Engineer: The target is an EthD domain-containing protein from Dothideomycetes.

Target sequence: MAGAQVIVAYPRNKDSTFNKEYYLSTHMPLVAKYWKKHGLKSYAVTELQADAPYSYSVVMEFESYEGWGAAGGDANTKEVMEDIKNFSNEHPVLLHGNVIGRETV

Starting nanobody, numbered sequentially rather than by an antibody scheme: EVQLVESGGGVVQPGGSLRLSCAASGFIFRIAIMYWYRQAAGIERELIASIAMGDITKYVDSVKGRFTISRDNSENTMYLQMNSLRAEDTGLYYCAANRNGLWDPPSPSDVEYWGQGTLVTVSS

Backbone model:
Amino acid sequence: MAGAQVIVAYPRNKDSTFNKEYYLSTHMPLVAKYWKKHGLKSYAVTELQADAPYSYSVVMEFESYEGWGAAGGDANTKEVMEDIKNFSNEHPVLLHGNVIGRETV
Amino acid sequence: EVQLVESGGGVVQPGGSLRLSCAASGFIFRIAIMYWYRQAAGIERELIASIAMGDITKYVDSVKGRFTISRDNSENTMYLQMNSLRAEDTGLYYCAANRNGLWDPPSPSDVEYWGQGTLVTVSS
């Protein structure tokens, strides 16, 4: 199974702030703690180039799109979403879908 | 295809209550951001409440304490419980959704999907 990807990107506006140390040391471990049972396999956090319209992004790999859907219904997901204010003053963009191709080159 | 179908509108007296429903299909409901908008005659649609993943809710000041947004993921249905209705609450109420993209759309033009609306009239 090729799985699913969930992509979260934080907008870069004039007064945007992002605490990357908190995101890496606290927020993403919290996400992994609650969503591992739903098939979250890995994530990669990117600090985007300074002129990009987004400052930080994460790509999360799930075993299946169904697993991502189950993560959305988890009782603990409220804590994940409420934690955003502890590292960002922006509301992120959320993209998600099925992986339709995967190769190592 | 995405479909949003509102119901529950009607005529009520000031101080009365109504419960609106929005039946959704064509997407995984619990990972979308869902909205209620309203449109009074002669003005632009205005956001009144939203519900996001984790049941994170948000309200405009004019409805706080009177309106409650909620959802039932097993029935793919969002609700708006409206209490203490006032004449200024009269309008066409729209269900709306974003599956992907912006969680805080800056205008109605940034909303991906709309229902057809249900009319709420508050009059004596």

Analyst: Every structure and outcome here is computed, and none has been confirmed by experiment.

Engineer: What does Ile31His + Asn100Leu do to the binder?

Analyst: It is predicted to be strongly deleterious, so the starting design remains the current lead. Ile31 in CDR1 rests against target Trp68, Gly69 and His96, while Asn100 in CDR3 touches target Leu95 and hydrogen-bonds to His96. Leucine cannot make side-chain hydrogen bonds, and histidine is more polar than isoleucine. Either could matter, but the variant cannot be placed reliably on the target.

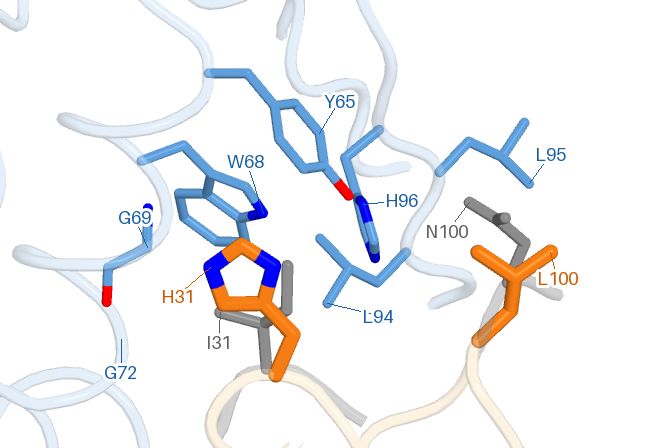
Ile31His + Asn100Leu near target Trp68, Gly69, Leu95 and His96, with old side chains gray, new ones orange and target residues blue. Only one of the repeated predictions is pictured each time, with dashes for its possible hydrogen bonds; only those that persist from model to model count as bonds in the text.

Engineer: What about Ile31Met?

Analyst: That is expected to hurt. Methionine keeps the contacts with target Trp68 and Gly69 but trades His96 for Tyr65. Both side chains are nonpolar, which suggests that shape matters here too.

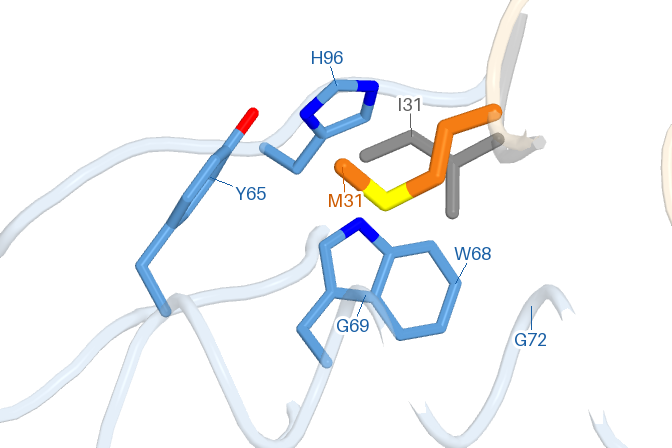
Ile31Met beside target Tyr65, Trp68, Gly69 and His96.

Engineer: And Gly101Phe, in CDR3?

Analyst: It is predicted to be neutral and is not kept. Gly101 forms a backbone hydrogen bond with target Leu94, in a strand, whereas phenylalanine only grazes Pro92 and Leu94. Binder Asn100 takes over that bond and binder Leu102 gains target Met81 and Pro92, perhaps offsetting lost packing against Leu95 and His96.

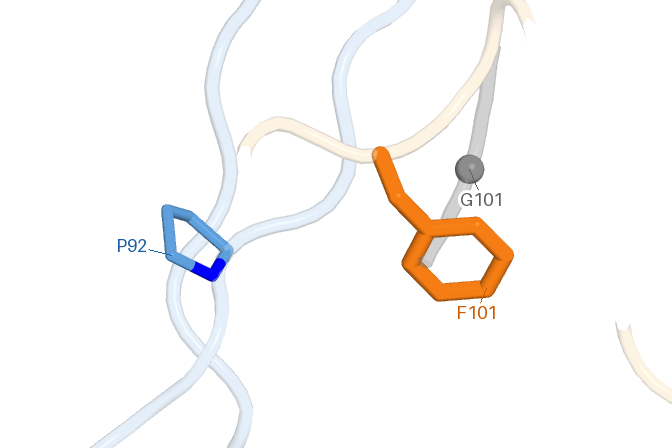
Gly101Phe near target Pro92, with the old binder laid onto the new pose.

Engineer: How does Ile31Phe + Trp103Lys fare?

Analyst: Predicted binding is about the same, so the current lead stays. The binder sits differently, with Phe31 against target Trp68, Gly72, Thr77, Met81 and Leu94. In CDR3, Trp103 lies against target Met81 and His91, while lysine finds no lasting partner. A gain may balance a loss, but the altered pose makes that uncertain.

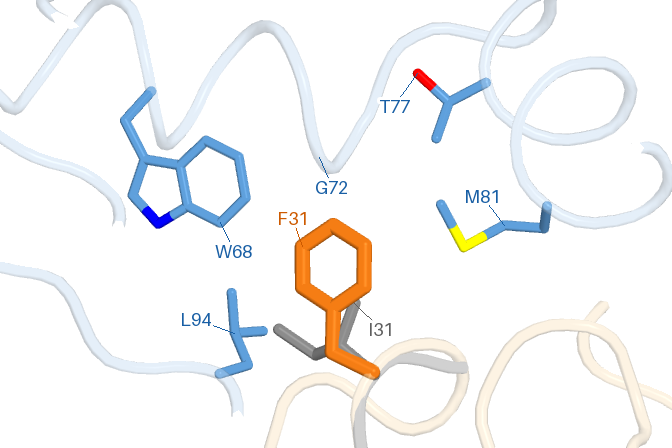
Ile31Phe among target Trp68, Gly72, Thr77, Met81 and Leu94, with the old binder laid onto the new pose.

Engineer: What happens with Arg99Lys + Asn100Pro?

Analyst: This variant is a poorer predicted binder. Both CDR3 positions lose their hydrogen bonds to target His96, and Pro100 merely brushes target Leu94. Proline restricts the backbone and lacks an amide hydrogen, so it may suit this strand poorly, although its effect is not isolated.

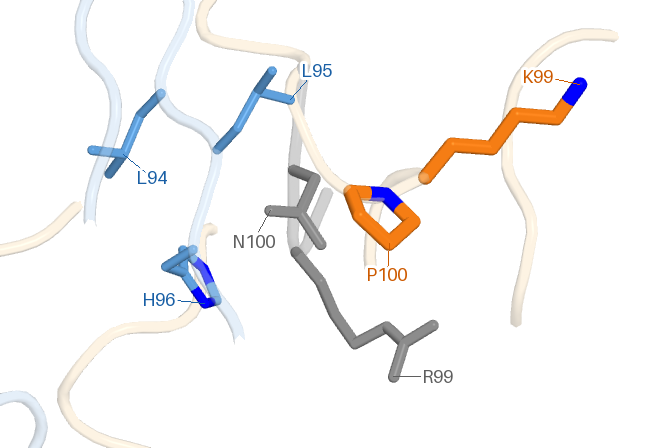
Arg99Lys + Asn100Pro beside target Leu94, Leu95 and His96.

Engineer: And Ile31Thr + Gly54Ser?

Analyst: The pair is expected to hurt badly, and no dependable pose emerges. Threonine puts a smaller, more polar group where Ile31 meets target Trp68, Gly69 and His96. Serine adds a side chain where Gly54, in CDR2, skims target Gly72, Thr77 and Lys78. Lost packing and crowding are both plausible causes.

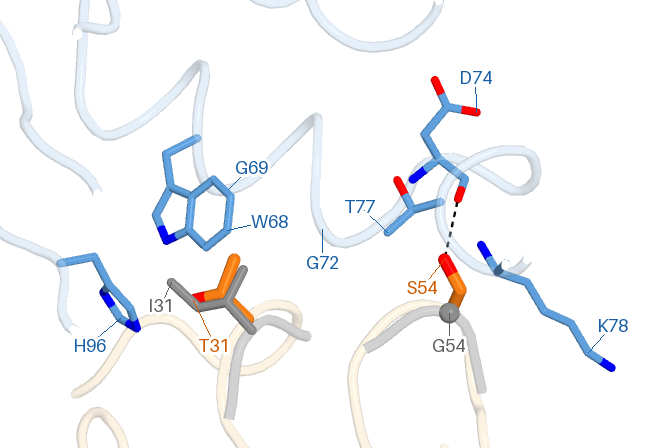
Ile31Thr + Gly54Ser near target Trp68, Gly72, Thr77, Lys78 and His96.

Engineer: What about Arg30Asn + Gly101Arg?

Analyst: It is predicted to be beneficial and becomes the current lead. In CDR1, Asn30 keeps arginine's hydrogen bond to the backbone of target Gly69, while its packing shifts from Gly69 and Gly72 to Gly72 and Gly73. Glycines leave a helix's backbone accessible, which may suit a short polar side chain.

Arg101 hardly touches target Leu94, and the backbone bond to that residue passes to binder Asn100, which leaves target Leu95. Binder Leu102 gains target Met81, and binder Ile31 trades target His96 for Tyr65. Neither substitution can take the credit alone.

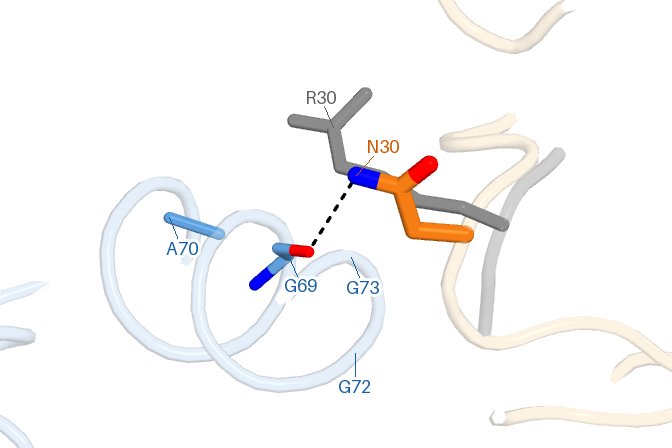
Arg30Asn beside target Gly69, Ala70, Gly72 and Gly73.

Engineer: From there, what does Leu102Phe do?

Analyst: It is predicted to be neutral, and leucine stays. This CDR3 residue already nestles against target Met81, Pro92 and Leu94. Phenylalanine keeps those and reaches Val8, so the nonpolar patch seems to accept a larger group without rewarding it.

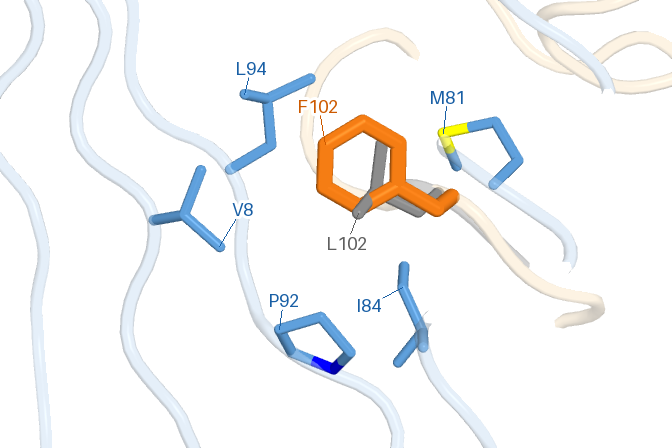
Leu102Phe among target Val8, Met81, Pro92 and Leu94.

Engineer: And Pro106Ser, further along CDR3?

Analyst: Predicted binding hardly changes, so it is not kept. Neither residue holds a contact with the target. Binder Ile31 regains target His96, with no evident benefit.

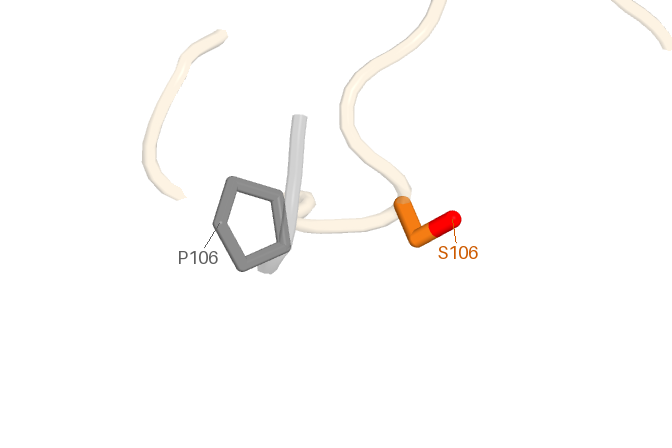
Pro106Ser, with no target residue close enough to be drawn.

Engineer: How about Met53Ile + Ile56Leu, in CDR2?

Analyst: Together they are expected to hurt. Met53 lies against the target's helical residues Trp68, Gly72, Thr77 and Met81, whereas the shorter, branched isoleucine loses Trp68 and makes only glancing contacts. Leu56 retains target Lys78 and Met81 and adds Glu82. The contacts point toward position 53, but the pair cannot prove it.

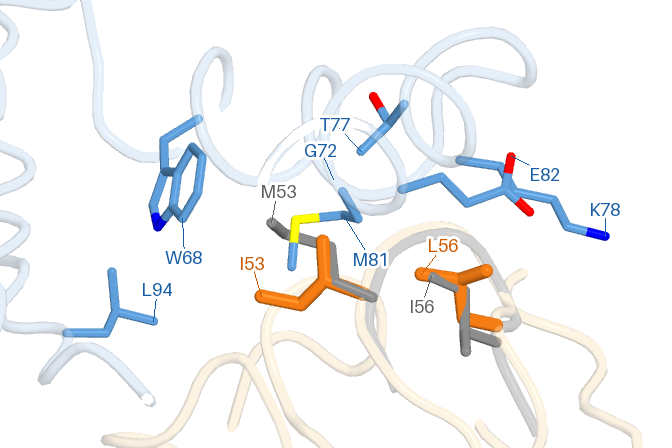
Met53Ile + Ile56Leu near target Trp68, Thr77, Lys78, Met81 and Glu82.

Engineer: What does Met53Tyr do?

Analyst: It is predicted to be strongly deleterious. Tyrosine keeps methionine's partners, adds target Trp35 and Ala71, and hydrogen-bonds to the backbone of Trp68 and Gly72. However, binder Asn30 loses target Gly73, and binder Leu102 loses target Pro92. The rigid ring may fit only by unsettling the other loops.

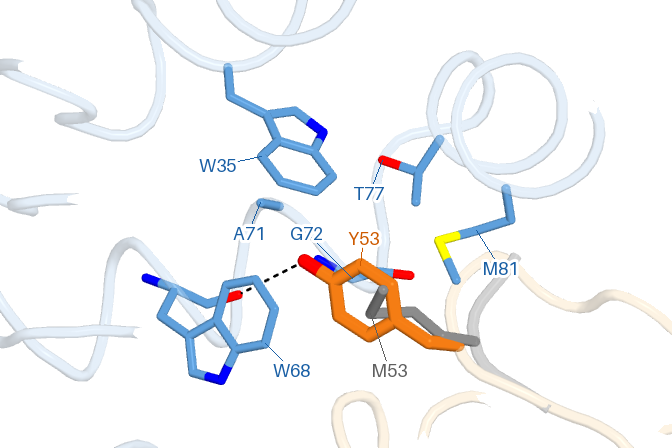
Met53Tyr among target Trp35, Trp68, Ala71, Gly72 and Met81.

Engineer: And Lys58Tyr?

Analyst: That is expected to make little difference, and the current lead stands. Neither side chain at this CDR2 position engages the target consistently.

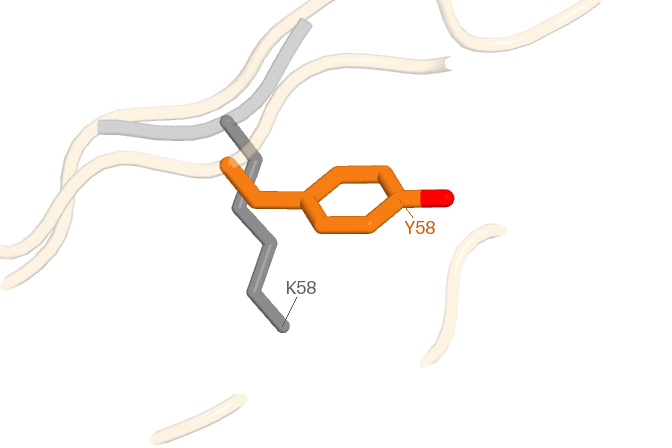
Lys58Tyr, with no target residue near enough to be shown.

Engineer: What happens with Asn30Tyr + Leu102Pro?

Analyst: The variant is a far poorer predicted binder. Tyr30 covers target Gly69, Gly72 and Gly73 but lacks asparagine's hydrogen bond to Gly69. Pro102 gives up leucine's packing against target Met81, Pro92 and Leu94, just brushing Pro92 and Val93. Either loss could contribute.

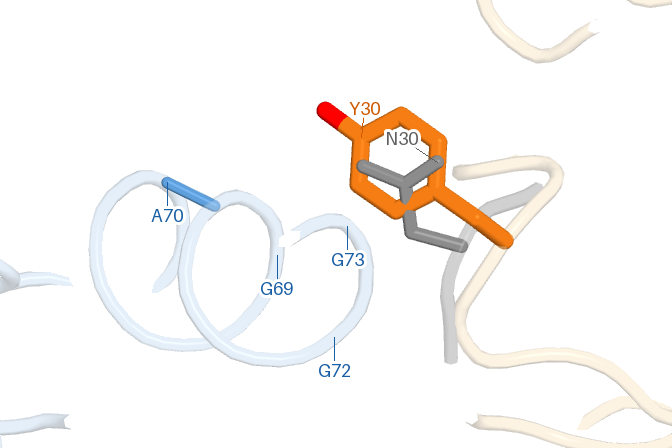
Asn30Tyr beside target Gly69, Ala70, Gly72 and Gly73.

Engineer: How does Leu102Ser + Trp103Leu fare?

Analyst: It is predicted to be deleterious. Ser102 loses target Met81 and only skims Pro92, Val93 and Leu94. Leu103 replaces tryptophan's packing against target Met81 and His91 with faint contacts to Ile84, His91 and Pro92. Binder Asn100 also loses its backbone bond to target Leu94, and contacts gained at His96 apparently do not compensate.

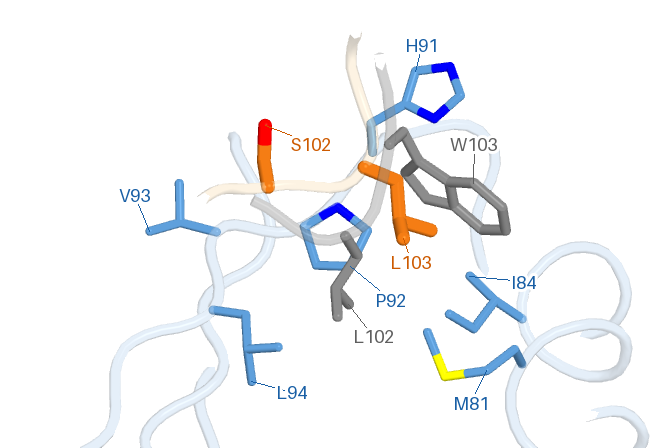
Leu102Ser + Trp103Leu near target Met81, Ile84, His91, Pro92 and Leu94.

Engineer: What about Ile31Gln?

Analyst: It is expected to hurt severely. Glutamine keeps isoleucine's contacts with target Tyr65, Trp68 and Gly69 and adds a hydrogen bond to Tyr65, so the contacts alone do not explain it. Stripping water from an amide to set it against this aromatic surface may cost more than the bond repays.

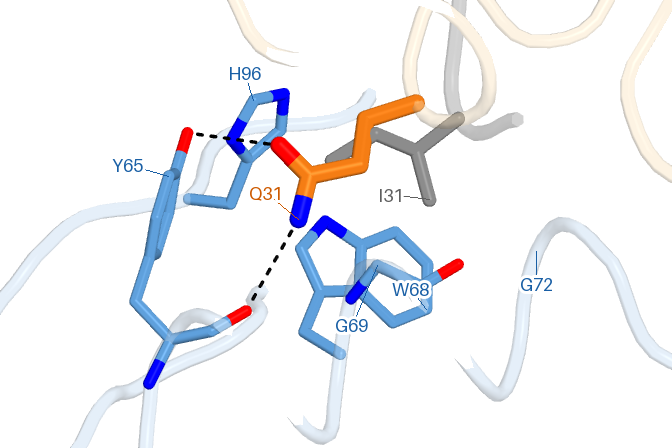
Ile31Gln beside target Tyr65, Trp68, Gly69 and His96.

Engineer: And Trp103Leu by itself?

Analyst: This is a better predicted binder and becomes the current lead. Leucine keeps target His91 and exchanges Met81 for Pro92. The smaller side chain may settle more easily against that target loop, though the contacts give no clear reason. The result also implicates Leu102Ser in the earlier pair's decline, consistent with position 102 needing nonpolar bulk.

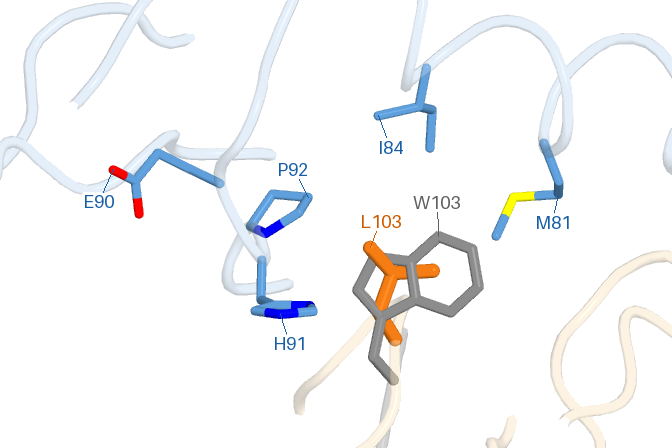
Trp103Leu near target Met81, Ile84, His91 and Pro92.

Engineer: What does Phe29Leu + Asp104Tyr do on that background?

Analyst: The pair is expected to help, and both are carried forward. In CDR3, Asp104 scarcely reaches target His91, whereas tyrosine rests against it, as a ring can against histidine. Position 29 in CDR1 has no stable target contact before or after, and binder Ile56 loses target Glu82. Tyr104 offers the visible explanation, but an indirect effect of Leu29 cannot be excluded.

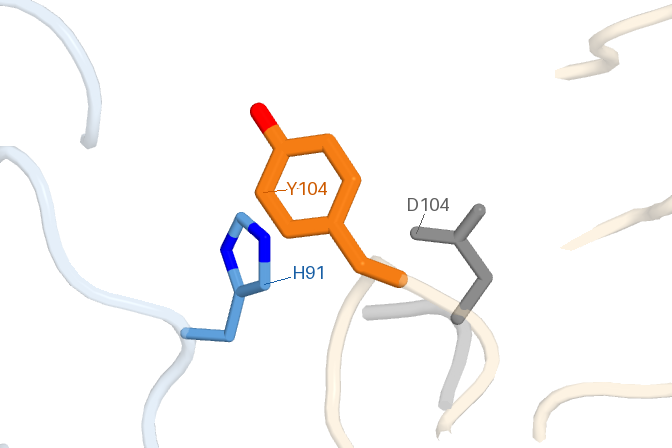
Asp104Tyr beside target His91.

Engineer: How about Met53Tyr + Arg101Asp?

Analyst: It is a much poorer predicted binder than the current lead. Tyr53 keeps target Trp68 and Met81 and adds Leu94, but loses Trp35, Gly72 and Thr77. Asp101 hydrogen-bonds to target His91 and the Leu94 backbone, where arginine makes only light contact with the strand. Meanwhile, binder Asn100 loses its own bond to Leu94, and binder Leu102 leaves target Met81. Met53Tyr is the likelier cause, given its earlier result alone.

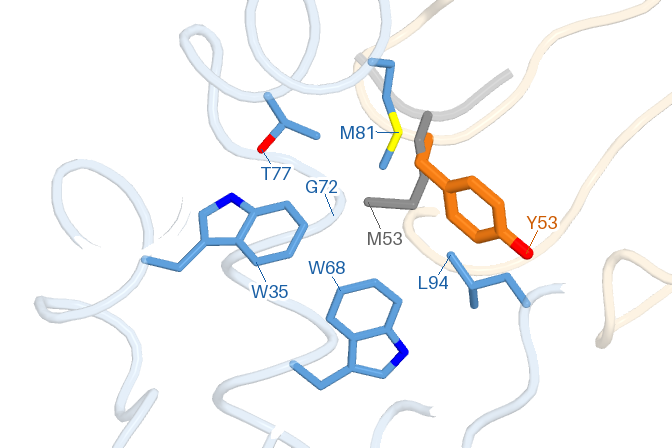
Met53Tyr among target Trp35, Trp68, Gly72, Thr77, Met81 and Leu94.

Engineer: And Asn30Gly + Arg101His?

Analyst: That is predicted to be highly deleterious. Without a side chain, position 30 goes from resting on target Gly72 and Gly73 to grazing them. His101 leans on target Val93, but binder Leu102 loses target Met81 and Pro92. The damage could come from either loop.

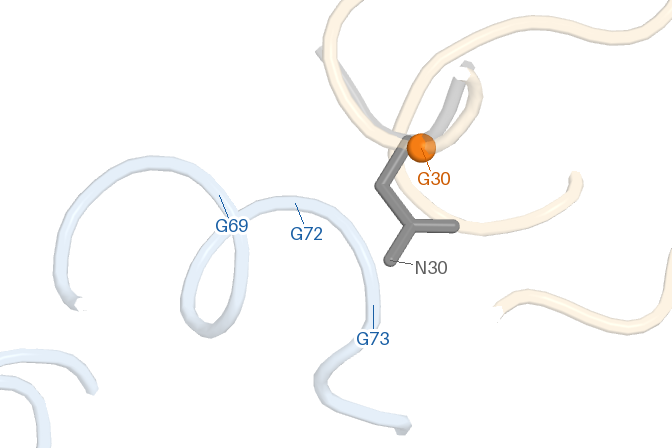
Asn30Gly beside target Gly69, Gly72 and Gly73.

Engineer: Which design is best overall?

Analyst: The one carrying Phe29Leu + Arg30Asn + Gly101Arg + Trp103Leu + Asp104Tyr. It is a far better predicted binder than the start, with a confidently modelled interface.

Its sequence is: EVQLVESGGGVVQPGGSLRLSCAASGFILNIAIMYWYRQAAGIERELIASIAMGDITKYVDSVKGRFTISRDNSENTMYLQMNSLRAEDTGLYYCAANRNRLLYPPSPSDVEYWGQGTLVTVSS

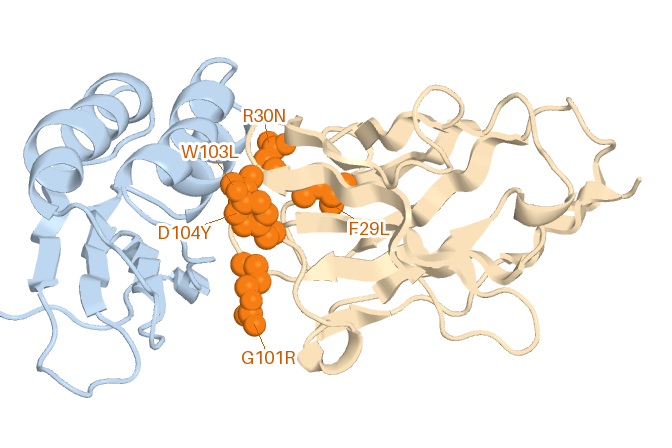
The whole final complex, with the target pale blue, the binder pale orange and the side chains that differ from the start as orange spheres.

Engineer: What does this target want from a binder?

Analyst: Against the target's helices, the predictions favor nonpolar side chains of particular shapes. Binder Ile31 covers target Tyr65, Trp68 and Gly69, along with the strand's His96. The binder's flexible Met53 fits among target Trp35, Trp68, Gly72, Thr77 and Met81. Binder Ile28 and Ile56 extend that packing, and a compact Asn30 lies over target Gly72 and Gly73, though the evidence for it comes only from paired substitutions.

Along the strand, they favor keeping the backbone hydrogen bonds from binder Arg99 to target His96 and from binder Asn100 to target Leu94. Leucine or phenylalanine at binder position 102 suits the patch around target Met81, Pro92 and Leu94. Near target His91, they favor leucine over tryptophan at binder position 103, and Tyr104 in combination with Leu29.

They argue against glutamine or methionine at binder position 31, tyrosine at 53 and serine at 102. Paired substitutions also cast doubt on other polar residues at 31 and on proline at 100 or 102. Extra hydrogen bonds do not guarantee better predicted binding, so the favored designs preserve the nonpolar fit and keep all three loops seated together.